Redesigning a minibinder against an Xcc1710-like protein

The starting design is an 88-residue minibinder with a four-stranded sheet and helices, modelled against an Xcc1710-like domain-containing protein from Gammaproteobacteria.

Target: MELIQERPDFDYVLRGADGQRVLVNDQTLTASCIVSPQRLVTAWPVSALAMLTEDTLAPLFDLKPDVILLGTGERQSFPPASVMAAVLGRGIGLEPMTNAACARTYNVLAGEGRKVVAAFVLPG

Starting binder: DRLAEFLRALREALARAFGPDVTVLPARDDAPPYRVAVSLGGASIEERARIVEDVIEAVLREVGVSIKEIAIAFEGDPDPWRARFDDQ

Predicted complex (target, then binder):
Amino acid sequence: MELIQERPDFDYVLRGADGQRVLVNDQTLTASCIVSPQRLVTAWPVSALAMLTEDTLAPLFDLKPDVILLGTGERQSFPPASVMAAVLGRGIGLEPMTNAACARTYNVLAGEGRKVVAAFVLPG
Amino acid sequence: DRLAEFLRALREALARAFGPDVTVLPARDDAPPYRVAVSLGGASIEERARIVEDVIEAVLREVGVSIKEIAIAFEGDPDPWRARFDDQ
Repeated sequence: MELIQERPDFDYVLRGADGQRVLVNDQTLTASCIVSPQRLVTAWPVSALAMLTEDTLAPLFDLKPDVILLGTGERQSFPPASVMAAVLGRGIGLEPMTNAACARTYNVLAGEGRKVVAAFVLPG
Repeated sequence: DRLAEFLRALREALARAFGPDVTVLPARDDAPPYRVAVSLGGASIEERARIVEDVIEAVLREVGVSIKEIAIAFEGDPDPWRARFDDQ
């Protein structure tokens, strides 16, 4: 059995993330953002999980993901139950996790060709 | 189902070995042989052989699920590595 490393074949690669920033390719983003393999949204006006609603989630839904990885900062937090229900009701997986885990997990899933969207909530 | 049991057992085993910063998810469609995505915040690339041989293969023997590949992102190197399980 062999471990091999593959080059990314998608446009937006996450190099890391913490509670204050997200590193996408050569950029450092300090505001909440949405990252998918082919699209980057840098002006997502969500600075806390309590601001998540079906309306503020619309940019995520527009990307037609199979799974949303929700970066909740330095620690895992859960969005409101109504948000969980809205996402699951659309047949979309929702995985809350730390920002660091979100960046690592996104690269793996994007490299496998899944329709993954990473949404990072950063304090404004 | 056998995949969900494997994913849960793998997450628990990796968390026991390397700490709680472990994510284990299906990587592709839900048909065997499965592909699995793993993210480890507490394990470096230098430990990759130990992870594969000591933890992943032990869980595979315990659960008995058909896995084709496990893609792994390590602390300090977010680009994934693949462990491919040849045949069977």

The binder's sheet lies against a target helix carrying R104, T105, V108, L109 and E112. At the edge of the sheet, the binder's fourth strand runs beside the target's N-terminal tail, where binder R82 pairs backbone to backbone with target I4. The binder's second helix also reaches the tail, at target M1 and L3. All structures and outcomes here are computed rather than measured, with each swap's effect inferred from how a structure prediction model rates the interface. Swaps always refer to the binder, and each variant is built on and compared with the current lead.

We begin with E69S, on the third strand, where the glutamate sits close to target E112. Predicted affinity increases, and this variant becomes the current lead. The serine hardly reaches E112, so the likely benefit is relief of repulsion between two negative charges. Nearby, binder S39 adds a hydrogen bond to target T105, and the backbone of binder L40 adds one to target R104.

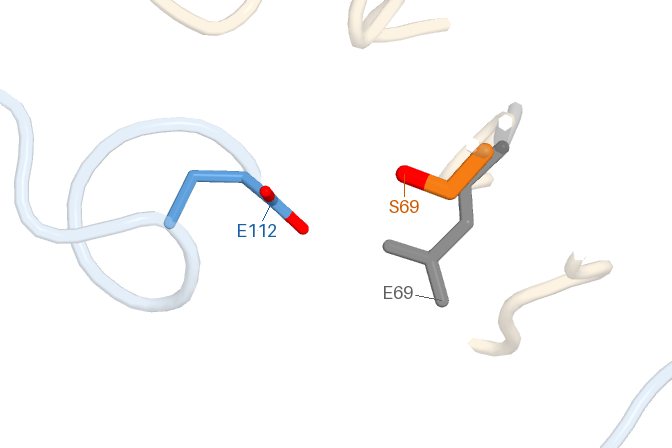
E69S beside target E112, with the old side chain in gray, the new one in orange and target residues in blue. Only one of the repeated predictions is pictured each time, with dashes for its possible hydrogen bonds; the text counts only contacts that most of the models share.

Next is P26L+S39D+E53L+D79N. On the first strand, P26 makes a backbone hydrogen bond to target R114, and on the second, S39 bonds to target R104 and T105. E53, in the second helix, rests on target M1 and L3, while loop residue D79 meets target Q5. The modelled interface deteriorates sharply. L53 and N79 keep their contacts, but L26 has no stable partner. D39 gains a salt bridge to R104 while losing T105, and binder D21 and L40 both let go of R104. That disruption may matter, though four simultaneous swaps leave the cause open.

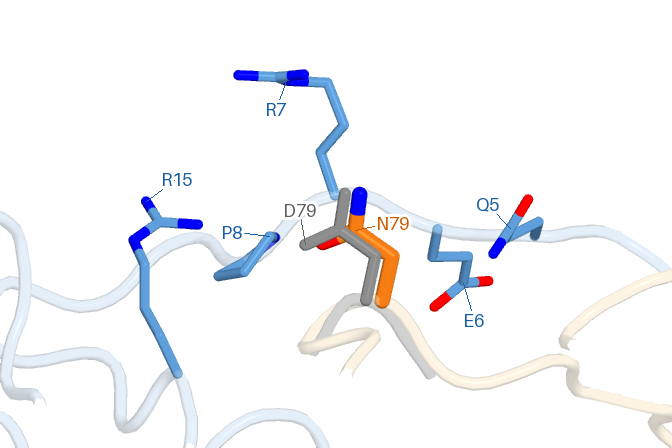
D79N with target Q5, E6, R7, P8 and R15.

L40I+G41R+E53S+D79F changes the second-strand residue whose backbone bonds to target R104, a loop glycine that grazes R104, and the same two tail contacts, E53 and D79. This combination is expected to reduce affinity. F79 spreads over target Q5, R7 and P8, but I40 loses the backbone bond, S53 loses target L3, and R41 finds no real partner. Possibly the losses outweigh the extra packing.

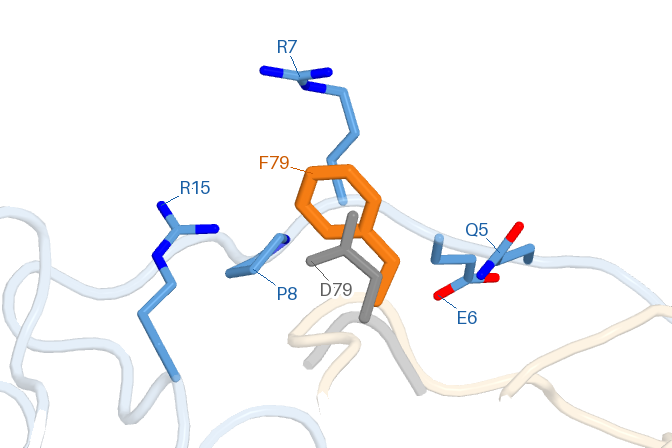
D79F with target Q5, E6, R7, P8 and R15.

V52L enlarges a second-helix residue that has no consistent target contact in the current lead. Predicted affinity decreases. The leucine makes no lasting contact either, and binder R84 even gains a backbone bond with target E2, so the contacts do not explain the result.

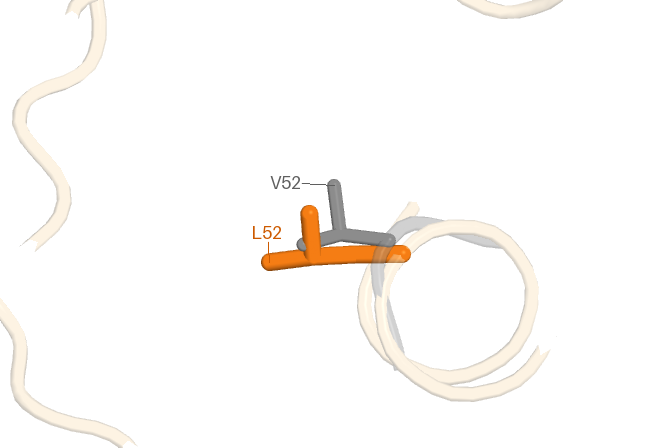
V52L, with no target residue near enough to be drawn.

In E53R+A73G+D79N+W81Y, E53 and D79 change again, along with third-strand A73, which leans on target R104, and fourth-strand W81, which covers target L3, I4 and Q5. The modelled interface improves, and all four swaps carry forward into the current lead. R53 and Y81 retain their predecessors' contacts, N79 keeps Q5 and adds target P8, and G73 only brushes target V108. Removing two negative charges may suit a tail containing target E2 and E6, and glycine may leave more room for the target helix, but no single swap can be credited.

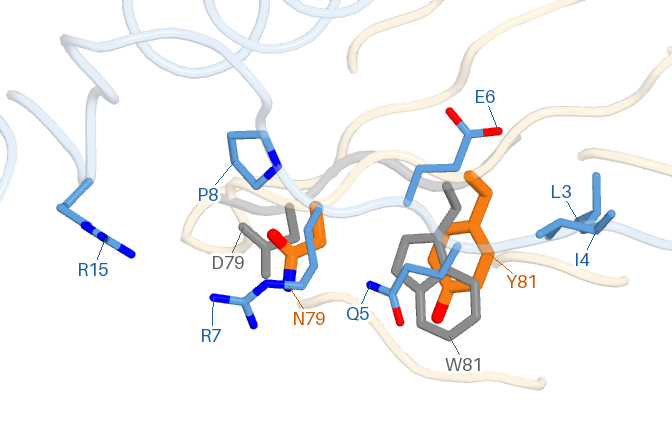
D79N and W81Y with target L3, I4, Q5, E6, R7, P8 and R15.

Y81I replaces the ring lying across target L3, I4 and Q5 with a branched aliphatic side chain. Predicted affinity drops steeply, and the model can no longer place the binder reliably. Both tryptophan and tyrosine span this stretch of tail, which suggests that it needs a broad aromatic face and that hydrophobicity alone is insufficient.

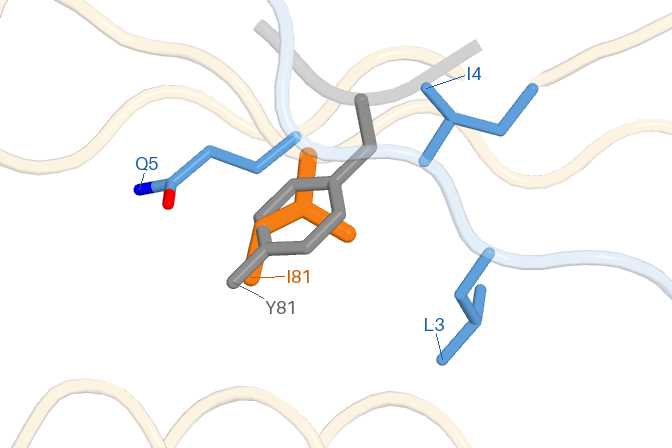
Y81I with target L3, I4 and Q5.

L40R alters the residue whose backbone bonds to target R104. The swap is expected to reduce affinity greatly, and no dependable binding arrangement emerges. A backbone contact can still depend on its side chain: leucine may hold the strand in position, whereas arginine could disturb local packing and brings a positive charge near R104.

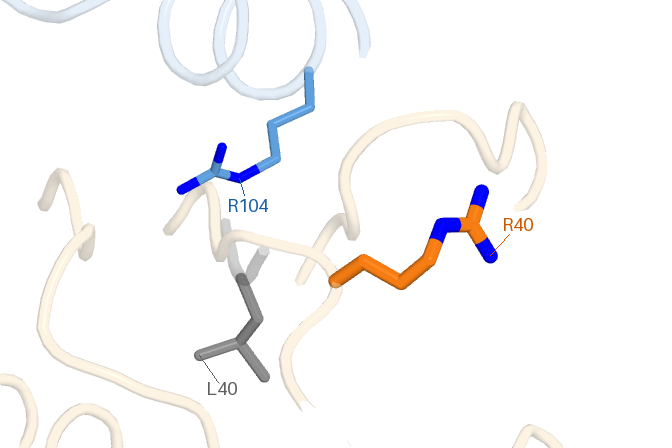
L40R near target R104, with the variant superimposed on the earlier design's pose.

R28N shortens a loop residue that hydrogen-bonds to the backbone of target E112. Predicted affinity is essentially unchanged, so R28 stays. The asparagine only skims target R114, but binder R35 picks up the backbone bond and a salt bridge to E112. One arginine appears to cover for the other.

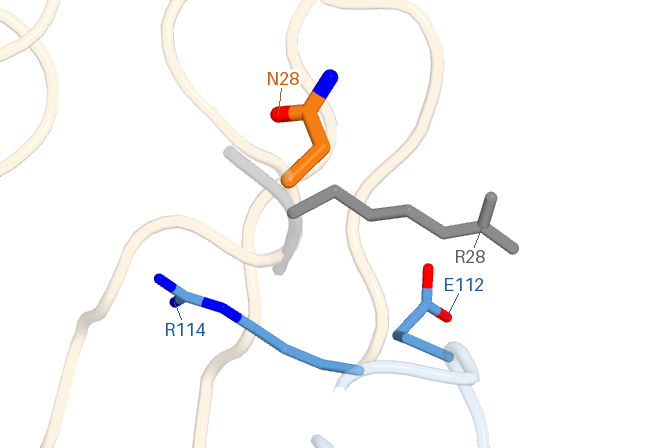
R28N with target E112 and R114.

A83V adds bulk on the fourth strand, where alanine touches target M1. The modelled interface deteriorates. Valine reaches both M1 and L3, yet elsewhere binder P26 loses its bond to target R114 and binder P78 leaves target V13. The larger side chain may nudge the whole binder, so that a local gain comes at a cost farther away.

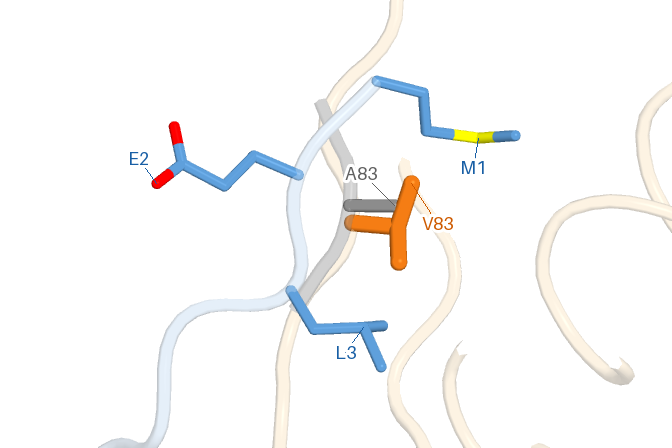
A83V with target M1, E2 and L3.

S39E+L40P+R53K+R61E changes both second-strand residues that bond to target R104, the arginine resting on target M1 and L3, and a second-helix arginine with no regular target contact. Predicted affinity falls heavily, with no trustworthy placement of the binder. Proline lacks a backbone NH and fits poorly in most strands, and glutamate is much longer than serine, but this variant cannot separate their effects.

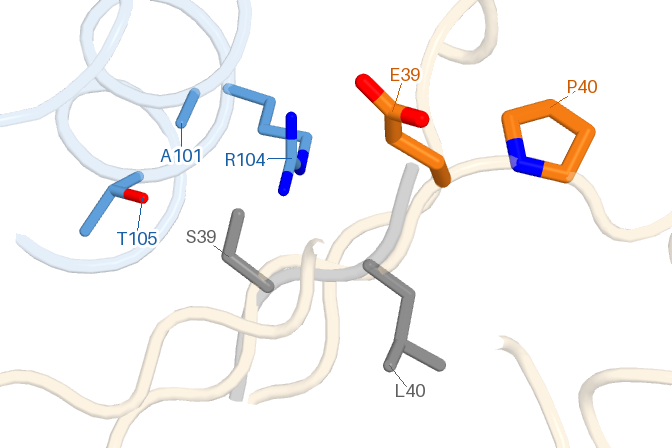
S39E and L40P near target A101, R104 and T105, with the variant superimposed on the earlier design's pose.

S39D on its own replaces the hydroxyl that bonds to target R104 and T105 with a carboxylate. The modelled interface deteriorates badly, and the binder's position becomes uncertain. An acid beside an arginine looks attractive, but serine is packed against both target residues, and there may be too little room or water there for a charged group.

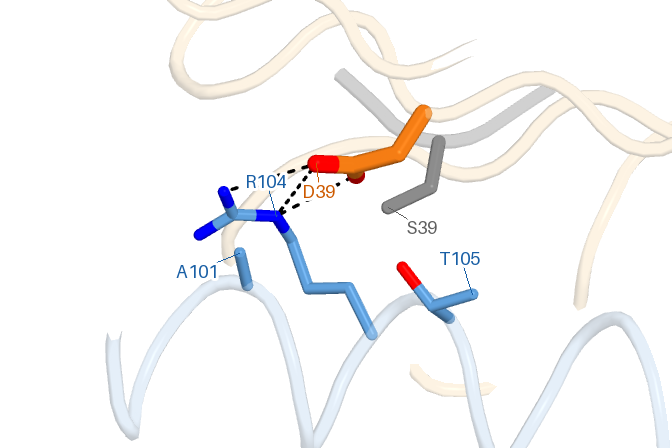
S39D with target A101, R104 and T105.

S39E puts a longer acid in place of that same serine between target R104 and T105. This too is expected to reduce affinity severely, and the model again settles on no convincing complex. Extra reach does not rescue the charge, which supports the idea that this spot suits a small, neutral hydrogen-bonding group.

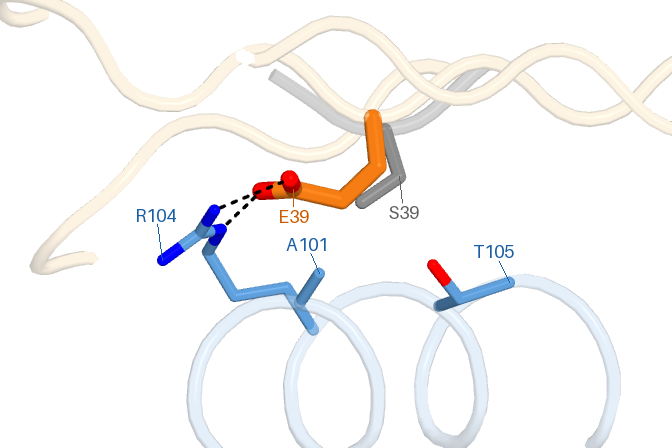
S39E with target A101, R104 and T105.

G73S adds a small polar side chain where glycine just grazes target V108. Predicted affinity decreases. The serine touches target R104 and bonds to its backbone, but binder A71 comes off target E112 and binder P78 off target V13. Even a small side chain here may alter how the sheet sits on the helix.

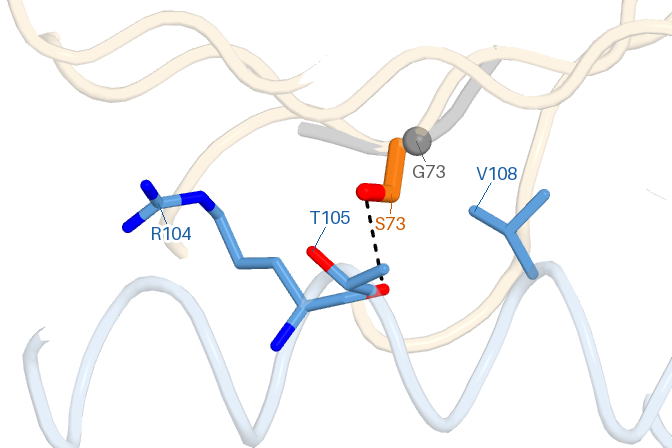
G73S with target R104, T105 and V108.

A27Q lengthens a loop residue that rests against target E112. The modelled interface holds about level, and alanine is kept. Glutamine touches target L109, bonds to E112 and makes a backbone bond to target R114. Meanwhile binder P26, R28 and S39 each lose a hydrogen bond, so gains and losses seem to cancel.

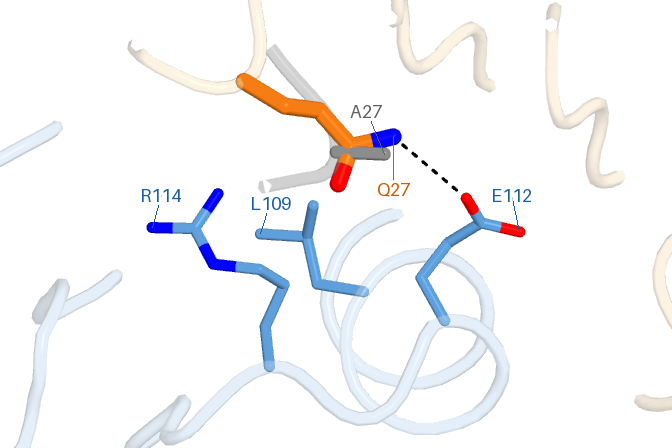
A27Q with target L109, E112 and R114.

R28Y+L40Y+A71R+F74W makes four changes facing the target helix. R28 bonds to the backbone of target E112 and L40 to target R104, while on the third strand A71 touches E112 and F74 barely reaches R104. Predicted affinity goes down. Y28 finds target V67, E95 and R114, R71 forms a salt bridge with target E6, and W74 remains peripheral. However, Y40 loses the backbone bond, and binder P26, A27 and R82 lose contacts with target R114 or E112. The bulkier set may shift the binder, though no one swap can be blamed.

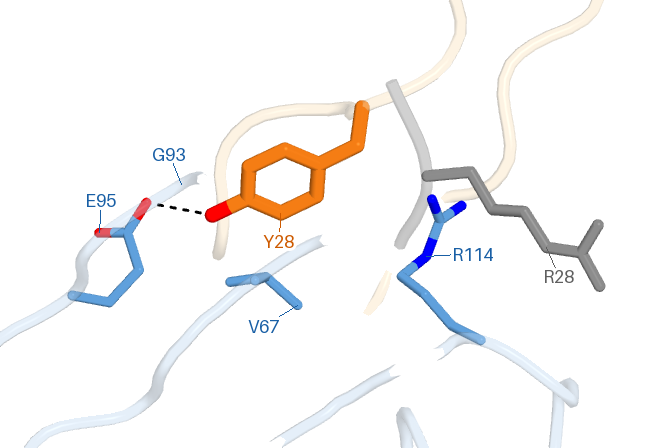
R28Y with target V67, G93, E95 and R114, with the old binder superimposed on the new pose.

E75R reverses the charge of a loop residue lying against target R104. Predicted affinity scarcely moves, and the glutamate stays. The arginine makes little contact with R104, so it can probably turn toward solvent and avoid the like charge.

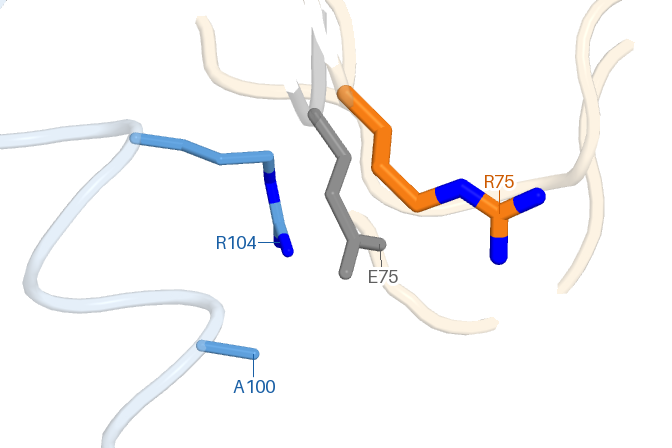
E75R with target A100 and R104.

T23V exchanges a hydroxyl for a methyl group on the first strand, at the fringe of target M97, A101 and T105. The modelled interface improves, making this the current lead. Valine's contacts are still light, now including target R104, and binder E75 forms a salt bridge with R104. Valine may suit this partly nonpolar patch or steady the strand, but the contacts give only a weak explanation.

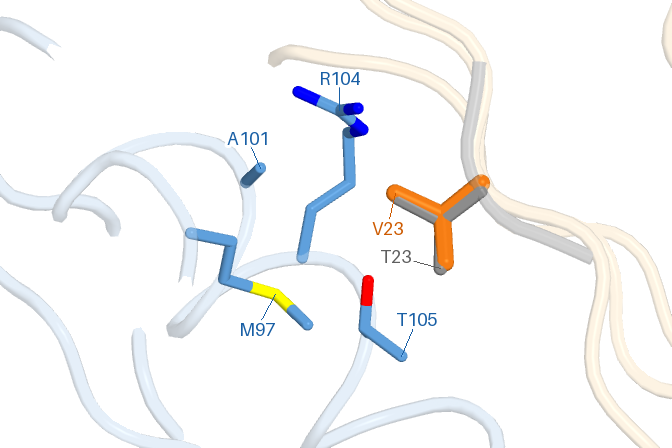
T23V with target M97, A101, R104 and T105.

G73L places a large hydrophobic side chain where glycine lightly meets target R104 and V108. Predicted affinity decreases sharply. Leucine presses on target R104 and N107, while binder S39 loses its bond to R104 and binder A27 and R28 lose target E112. Together with the serine result, this suggests crowding that worsens with side-chain size.

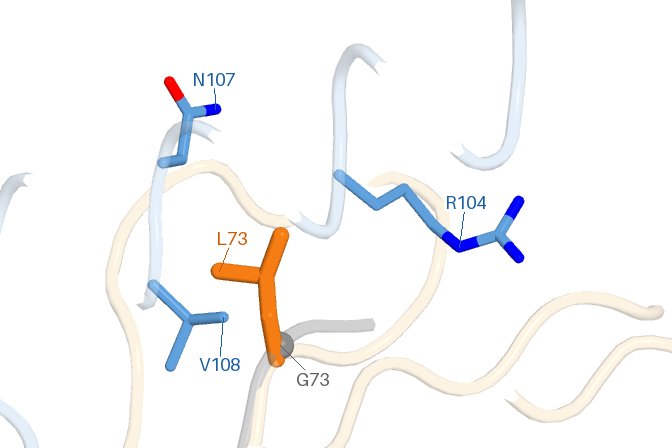
G73L with target R104, N107 and V108.

The best design overall carries T23V+E53R+E69S+A73G+D79N+W81Y. Its predicted affinity is far higher than that of the starting design, and its interface is modelled with confidence.

Final binder: DRLAEFLRALREALARAFGPDVVVLPARDDAPPYRVAVSLGGASIEERARIVRDVIEAVLREVGVSIKSIAIGFEGDPNPYRARFDDQ

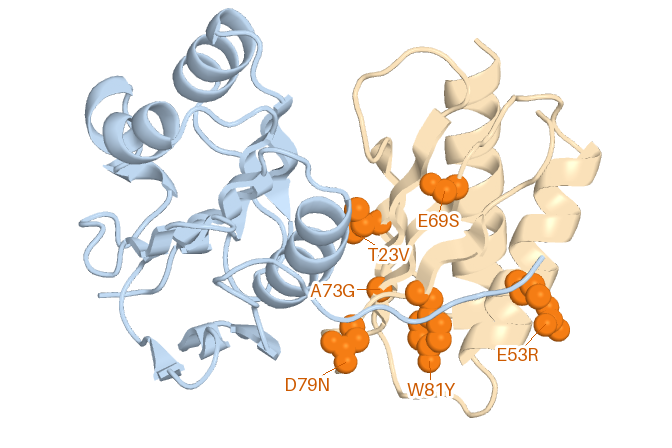
The final complex, with the target in pale blue, the binder in pale orange and side chains that differ from the start as orange spheres.

For this target, the predictions favor a binder that holds both the helix and the N-terminal tail. Against target R104 and T105, they favor serine at binder position 39, leucine at 40, glycine at 73 and valine at 23, with binder D21 and E75 supplying salt bridges from the loops. Near target E112, neutral serine at binder 69 is preferred to glutamate. Along the tail, the models favor an aromatic ring at binder 81 over target L3 to Q5 and a small alanine at 83, with binder N79, P80 and R82 providing backbone bonds. Binder positions 27, 28 and 75 tolerate the single swaps tried. The predictions argue against acids at binder 39, arginine at 40, isoleucine at 81 and added bulk at 52, 73 or 83, and they repeatedly show that a new local contact is worth little if it displaces existing ones.